Designing a minibinder against an Actinobacillus lipoprotein

The binder covers a mostly helical surface of a lipoprotein from Actinobacillus, where glutamates lie among leucines and a few aromatic and polar side chains.

Target sequence: MKKYLFGSLCLFTCVSSLATPIPTELQNELQASGWKMQIDDAHDTVRIQLPYDNISPQKVRNLVLEACELIVLSDWQYRPSFQTLELRNASNNAGWRLSMSYADCDKAINLENSDPRLESRYFKDNLHRF

Starting binder, 64 residues: MRLSDESLEEIERRFFDAIRHQRTRPDALRIYFAFYGEIGRRGDFDDDIRRVLRRLRKAVKAVQ

Structure prediction before any mutation:
């Protein structure tokens, strides 16, 4: 039995595949809360997996705003480019999706809960359960 | 014995003062996330907590 040894060493001088890092402080806060954040550049989506079996409609708006707060606070090192925000349950098989960019997040977190524009501009007809 | 005797207003004042005296934004941000560890995960965000978060975020962003 003969084996052929091949020693083809391909040196890539330009391969730098560092993912854009989520700041360490944000990663630590997410872990402490049981949240997991992923940036899916292929679909312009920020995806957040929560430690709940079910994300109730009564809580989802506040959870979106909390996610937006965390995203905006990390912008001094990295501002994610996204058009979609997903909140997923612990099993990663159900959740909520909405059309929301960084700019939408930044604006929404600066409105009072009682401001009618918060619902009409960011949540009405935009919050889709799956 | 209560888990926290400090009111939200007292916590806000303490964190706001600490943040605005930082020399760099990363140091201010570390203090902001310490606020999250102390109060921001007690339950659903209500209007009072959301207002404090907005004020502290503005203070972080004002640090040069």
């Amino acid at each position: 039995m003969k084996k052929y040894l091949f020693g083809s060493l391909c040196l890539f001088t330009c391969v730098s595949s560092l993912a854009t890092p989520i700041p360490t402080e944000l990663q630590n806060e997410l872990q402490a809360s049981g949240w997991k954040m992923q940036i899916d550049d292929a679909h312009d989506t920020v995806r957040i997996q929560l430690p709940y079996d079910n994300i109730s409609p009564q809580k989802v708006r506040n959870l979106v705003l909390e996610a937006c707060e965390l995203i905006v606070l990390s912008d001094w090192q990295y501002r994610p480019s996204f058009q979609t925000l997903e909140l997923r349950n612990a099993s990663n098989n159900a959740g909520w999706r909405l059309s929301m960019s960084y700019a939408d997040c930044d604006k929404a977190i600066n409105l009072e809960n009682s401001d009618p524009r918060l619902e009409s501009r960011y949540f009405k007809d935009n919050l889709h359960r799956f | 014995m209560r888990l926290s005797d400090e009111s939200l207003e007292e916590i806000e004042r303490r964190f706001f003062d600490a943040i605005r005296h930082q020399r760099t934004r990363p140091d201010a941000l570390r203090i902001y996330f310490a606020f999250y560890g102390e109060i921001g995960r007690r339950g659903d965000f209500d209007d009072d907590i959301r207002r404090v978060l907005r004020r502290l975020r503005k203070a972080v962003k004002a640090v040069q």

All structures and outcomes here come from computational predictions of the interface, not from measurements.

At the start, binder helix 2 lays Leu29, Tyr32 and Phe33 against target Leu73. Binder Arg30 and Arg41, together with Arg51, Arg54 and Arg57 on helix 3, form salt bridges to target glutamates. Each candidate is built on the working design, the best one so far.

The first candidate is Arg30Glu+Asp46Ile, and it is predicted to bind more weakly than the working design. On helix 2, Arg30 pairs with target Glu25, while Asp46 in the loop only grazes target Asn113. The candidate cannot be placed reliably. Repulsion between the new glutamate and target Glu25 is a plausible cause, though the two changes are not separated.

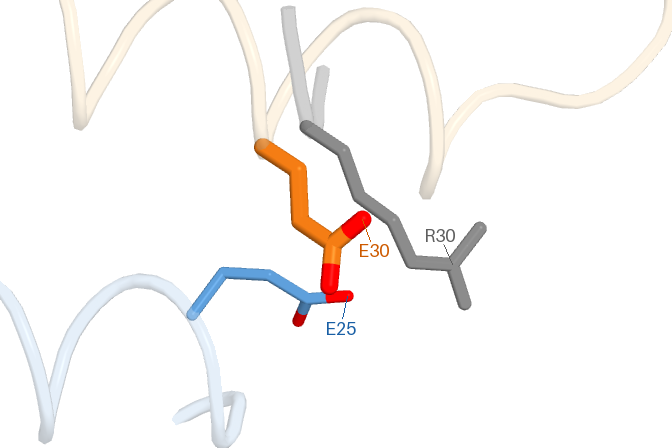
Arg30Glu beside target Glu25, laid onto the earlier pose, with the old side chain gray, the new one orange and the target blue. Dashes in these pictures mark polar contacts in a single prediction; the description keeps to bonds found in a majority of the models.

Summary for Tyr36Ser+Arg54Phe: a predicted setback. Tyr36 on helix 2 rests against target Glu69, and Arg54 on helix 3 meets target Asn110 and pairs with target Glu112. No dependable pose emerges afterwards. Serine gives up bulk and phenylalanine gives up charge, and either loss could matter.

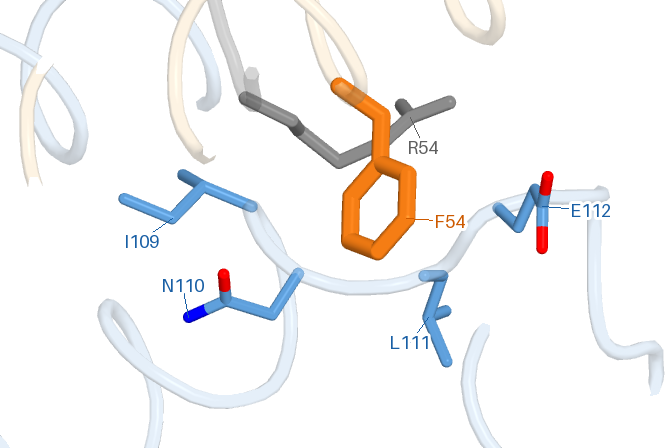
Arg54Phe with target Ile109, Asn110, Leu111 and Glu112.

Versus the working design, Tyr36Leu is predicted to bind about equally well. The side chain moves from target Glu69 to target Glu66 and Leu70, while binder Arg51 loses its salt bridge to target Glu112. An aliphatic group seems able to stand in for the ring, but the change is not kept.

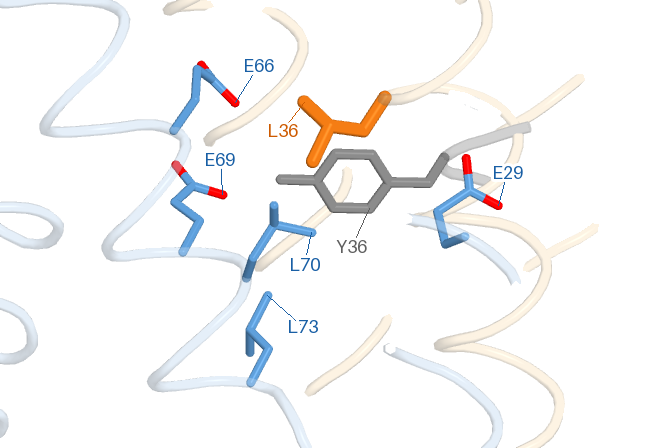
Tyr36Leu among target Glu66, Glu69 and Leu70.

Arg54His alone gives weaker predicted binding than the working design. Histidine is shorter than arginine and mostly uncharged, so it is unlikely to preserve the salt bridge to target Glu112. That remains an inference, since the binder's placement becomes uncertain.

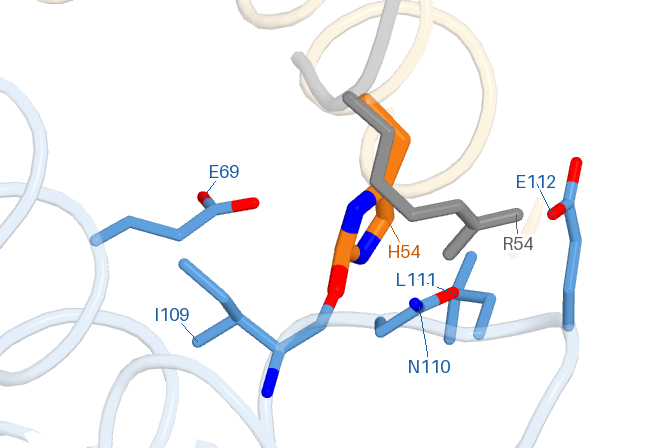
Arg54His near target Glu69, Ile109, Asn110 and Glu112.

Phe45Tyr+Leu53Phe+Arg57Leu amounts to a predicted setback. Beforehand, loop residue Phe45 lies on target Glu66, and Leu53 on helix 3 brushes target Glu69. Arg57 pairs with that glutamate, hydrogen-bonds to target Asn110 and leans on target Leu73 and Ile109. Leucine cannot make those polar bonds, but without a trustworthy pose the blame cannot be assigned.

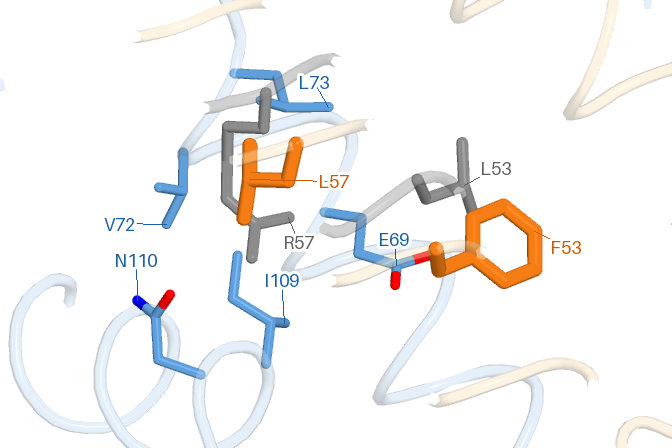
Arg57Leu+Leu53Phe with target Glu69, Val72, Leu73, Ile109 and Asn110.

Against the working design, Phe33Leu+Tyr36Glu+Arg41Ser is expected to bind worse. These helix 2 changes shrink a ring that covers target Leu26, Leu70 and Leu73, put an acid beside target Glu69, and remove the arginine bridging target Glu29 and Glu66. Any of them could explain why the candidate finds no settled position.

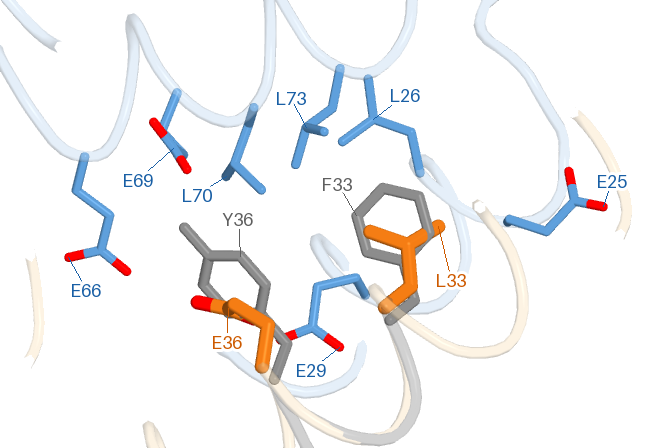
Phe33Leu+Tyr36Glu laid onto the earlier pose, near target Leu26, Glu29, Glu69, Leu70 and Leu73.

Next is Tyr36Phe, which is predicted to bind tighter and becomes the working design. The pose shifts, and the ring leaves target Glu69 for target Ser33, Trp35, Glu66 and Leu70. Losing the hydroxyl probably lets it settle into this less polar spot. Binder Tyr32 gains a hydrogen bond to target Glu66, the binder's Gly40 backbone gains one to target Tyr52, and binder Phe45 reaches target Trp35. On helix 3, Arg51 lets go of target Glu112.

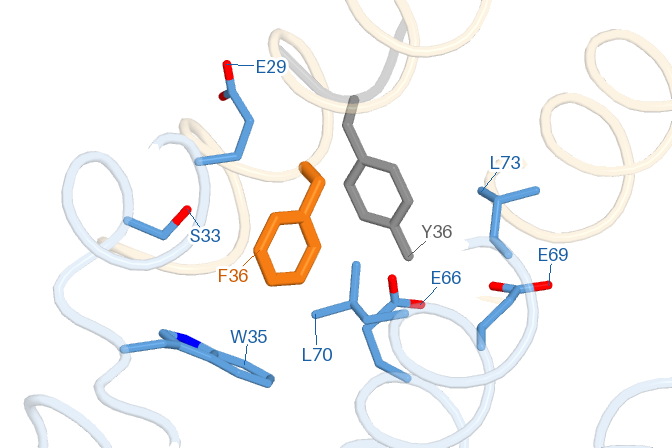
Tyr36Phe with target Ser33, Trp35, Glu66, Glu69 and Leu70.

Summary for Arg57Phe: a predicted improvement, carried forward. The ring keeps the arginine's packing against target Glu69, Leu73 and Ile109 while giving up its salt bridge and hydrogen bonds. This suggests that nonpolar cover matters more than charge at this point on helix 3. Elsewhere, binder Arg50 gains a salt bridge to target Glu112, and binder Phe33 leaves target Leu26.

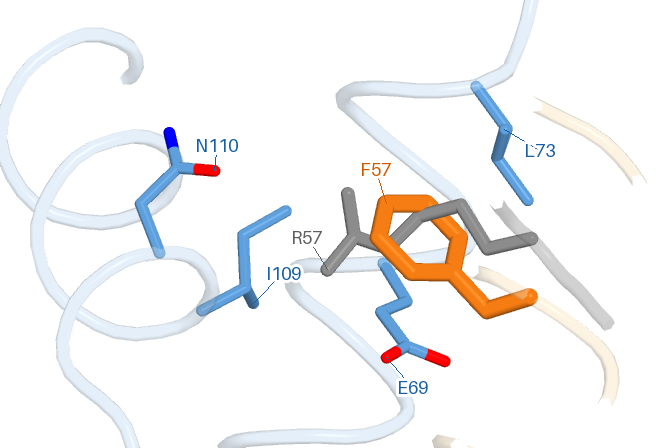
Arg57Phe with target Glu69, Leu73, Ile109 and Asn110.

Versus the working design, Leu53Pro is predicted to bind far worse. Leu53 now lies against target Glu66, whereas proline makes no lasting contact. Lacking a backbone amide hydrogen, proline probably distorts helix 3. The binder shifts, pulling its Phe36 off target Ser33 and Leu70 and its Phe45 off target Trp35.

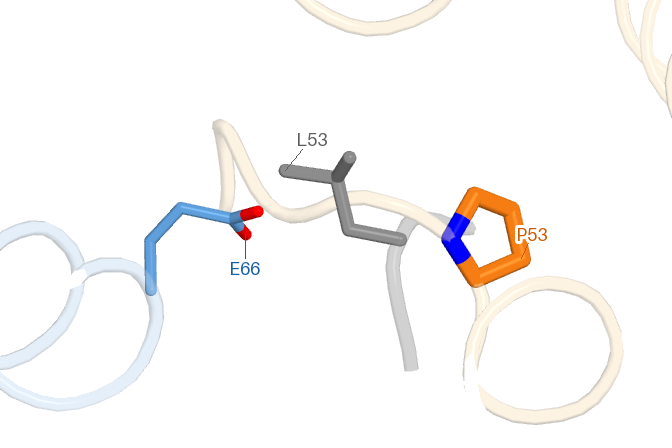
Leu53Pro beside target Glu66.

With Gly40Asn+Asp47Met, modelled binding is much weaker. On helix 2, Asn40 exchanges glycine's backbone bond to target Tyr52 for packing against target Ser33 and Trp35 and hydrogen bonds to target Trp35 and Tyr52. On helix 3, Met47 loses the aspartate's hydrogen bond to target Asn62. Binder Phe45 also leaves target Trp35. The new contacts may come at the cost of disturbing the loop, though either change could be responsible.

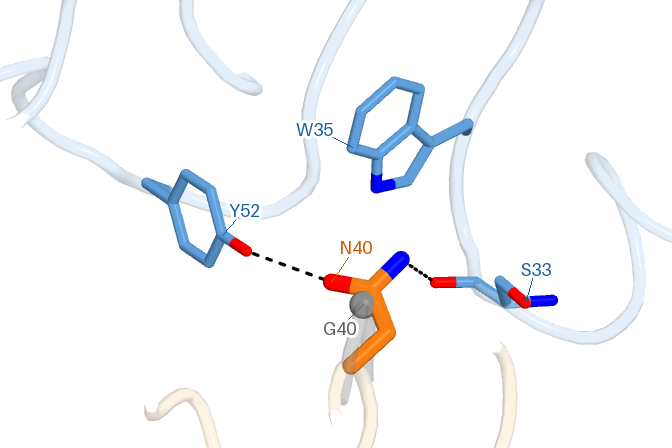
Gly40Asn with target Ser33, Trp35 and Tyr52.

Leu29Phe+Arg54His is a computed improvement, and both changes are kept. On helix 2, Leu29 touches only target Leu73, while Phe29 also reaches target Glu29, Ser74 and Trp76. His54 keeps the hydrogen bond to the backbone of target Ile109 and trades the salt bridge with target Glu112 for a hydrogen bond to target Glu69. Arg54His alone fares worse in the starting design, so either the larger ring compensates for it or the shifted interface now suits histidine.

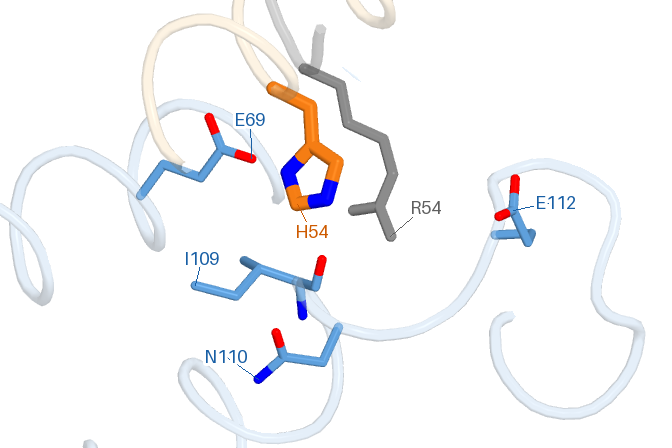
Arg54His with target Glu69, Ile109, Asn110 and Glu112.

Compared with the working design, Pro26Glu+Phe45His is predicted to bind worse. Position 26 on helix 2 touches target Trp76 either way. In the loop, His45 leaves target Trp35 and hydrogen-bonds to target Tyr52 and Glu66, while binder Tyr32 and Arg50 lose their bonds to that glutamate. The cost could lie in this exchange or in bringing another acid to an acidic surface.

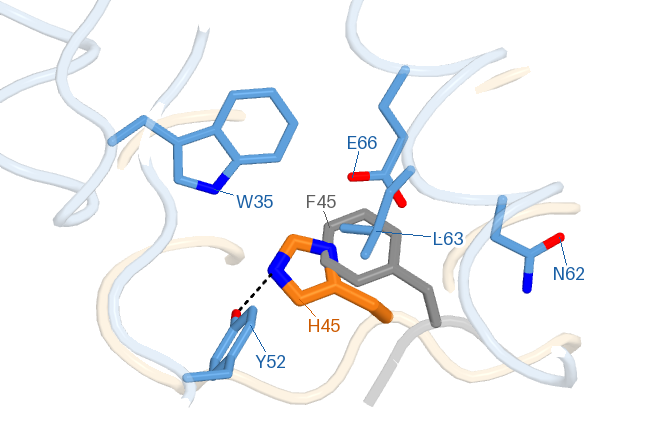
Phe45His with target Trp35, Tyr52, Asn62, Leu63 and Glu66.

The Phe33Leu+Phe36Leu+Phe45His candidate is predicted to bind tighter and becomes the working design. Leu33 stays on target Glu29 and Leu30 and adds target Ser33, while Leu36 stays on target Ser33 and Trp35. Both withdraw from target Leu70, which binder Phe29 now reaches. His45 makes the same contacts as in the previous candidate, so those alone cannot explain the different outcome. The smaller leucines may let helix 2 fit more closely, but the credit belongs to the set.

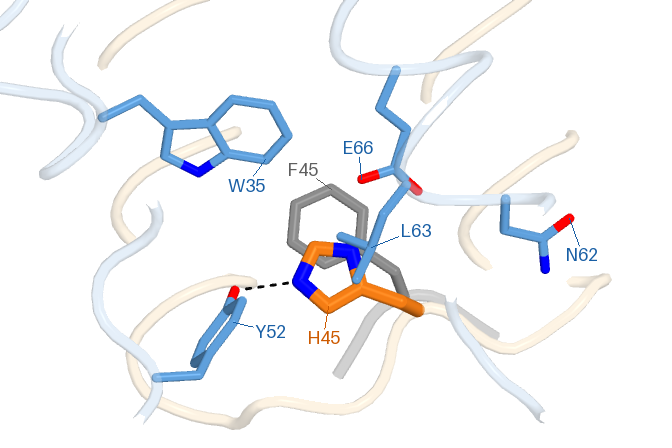
Phe45His amid target Trp35, Tyr52, Asn62, Leu63 and Glu66.

Summary for Leu33Phe+Asp44Gln+Asp46Pro: a large predicted setback. Phe33 regains target Leu70 as binder Phe29 loses it. Loop positions 44 and 46 hardly meet the target before or after, yet their neighbours His45 and Asp47 switch their bonds from target Asn62 to target Lys59. Proline may reshape the loop, and the restored ring may also contribute.

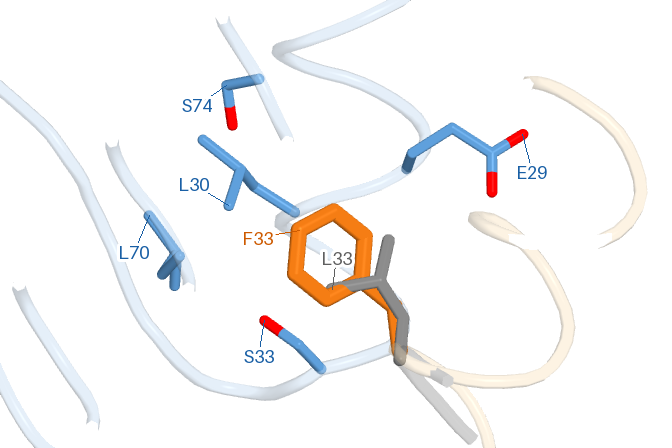
Leu33Phe with target Glu29, Leu30, Ser33, Leu70 and Ser74.

Versus the working design, Phe29Leu+Arg30Asn+Leu33Phe is expected to bind worse. Leu29 touches target Leu73 and Trp76 but misses target Leu26, Leu70 and Ser74, and Asn30 loses the arginine's salt bridge to target Glu29. Phe33 picks up target Leu70, which apparently does not make up for these losses along helix 2.

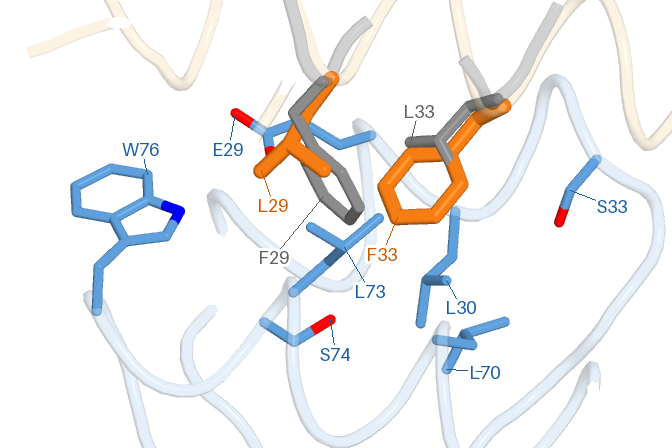
Leu33Phe+Phe29Leu with target Glu29, Leu30, Leu70, Leu73 and Trp76.

Arg50Tyr and the working design are predicted to bind about the same, so the arginine stays. Both side chains reach from helix 3 to target Asn62 and Leu65. Tyrosine replaces the salt bridge to target Glu69 with a hydrogen bond and adds packing against target Glu66 and Glu69, while binder Lys58 pairs with target Glu112. The added contact may simply offset the lost charge.

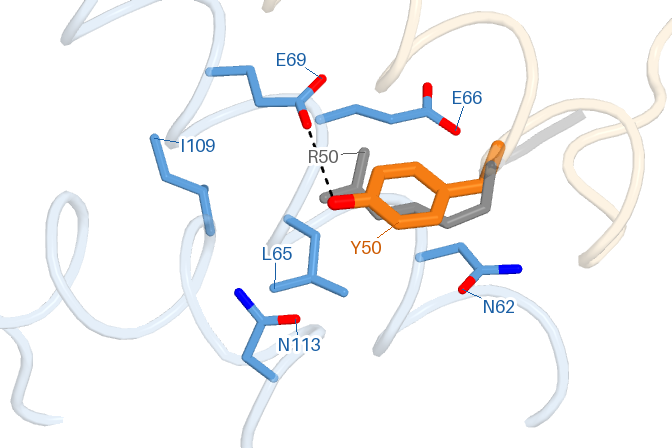
Arg50Tyr with target Asn62, Leu65, Glu66 and Glu69.

The best design overall carries Leu29Phe+Phe33Leu+Tyr36Leu+Phe45His+Arg54His+Arg57Phe. It is predicted to bind far better than the start, and its interface is modelled with confidence.

Final sequence: MRLSDESLEEIERRFFDAIRHQRTRPDAFRIYLAFLGEIGRRGDHDDDIRRVLHRLFKAVKAVQ

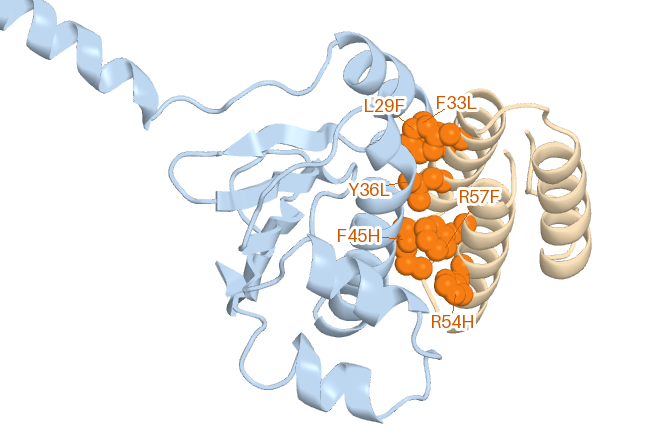
The final complex, with the target pale blue, the binder pale orange and side chains that differ from the start as orange spheres.

The predictions favor nonpolar cover over this target's leucines, despite the many acids nearby. Binder Phe29 spans target Leu26, Leu70 and Leu73, and binder Phe57 covers target Val72, Leu73 and Ile109. Binder positions 33 and 36 suit hydrophobic side chains facing target Leu30 and Trp35, with leucines favored in the company of Phe29 and His45. Of the final changes, only Arg57Phe shows a benefit on its own.

Around that core, the predictions favor polar partners: binder Arg30 for target Glu29, binder His45 for target Tyr52 and Glu66, binder Asp47 for target Asn62, and binder Tyr32, Arg50 and His54 for target Glu69. Tyrosine serves about as well at binder position 50, and the histidines appear to depend on context. The predictions argue against proline at binder position 53 and, less certainly because the changes come in groups, against adding acids to helix 2, replacing Gly40 or Asp47, or putting proline in the loop.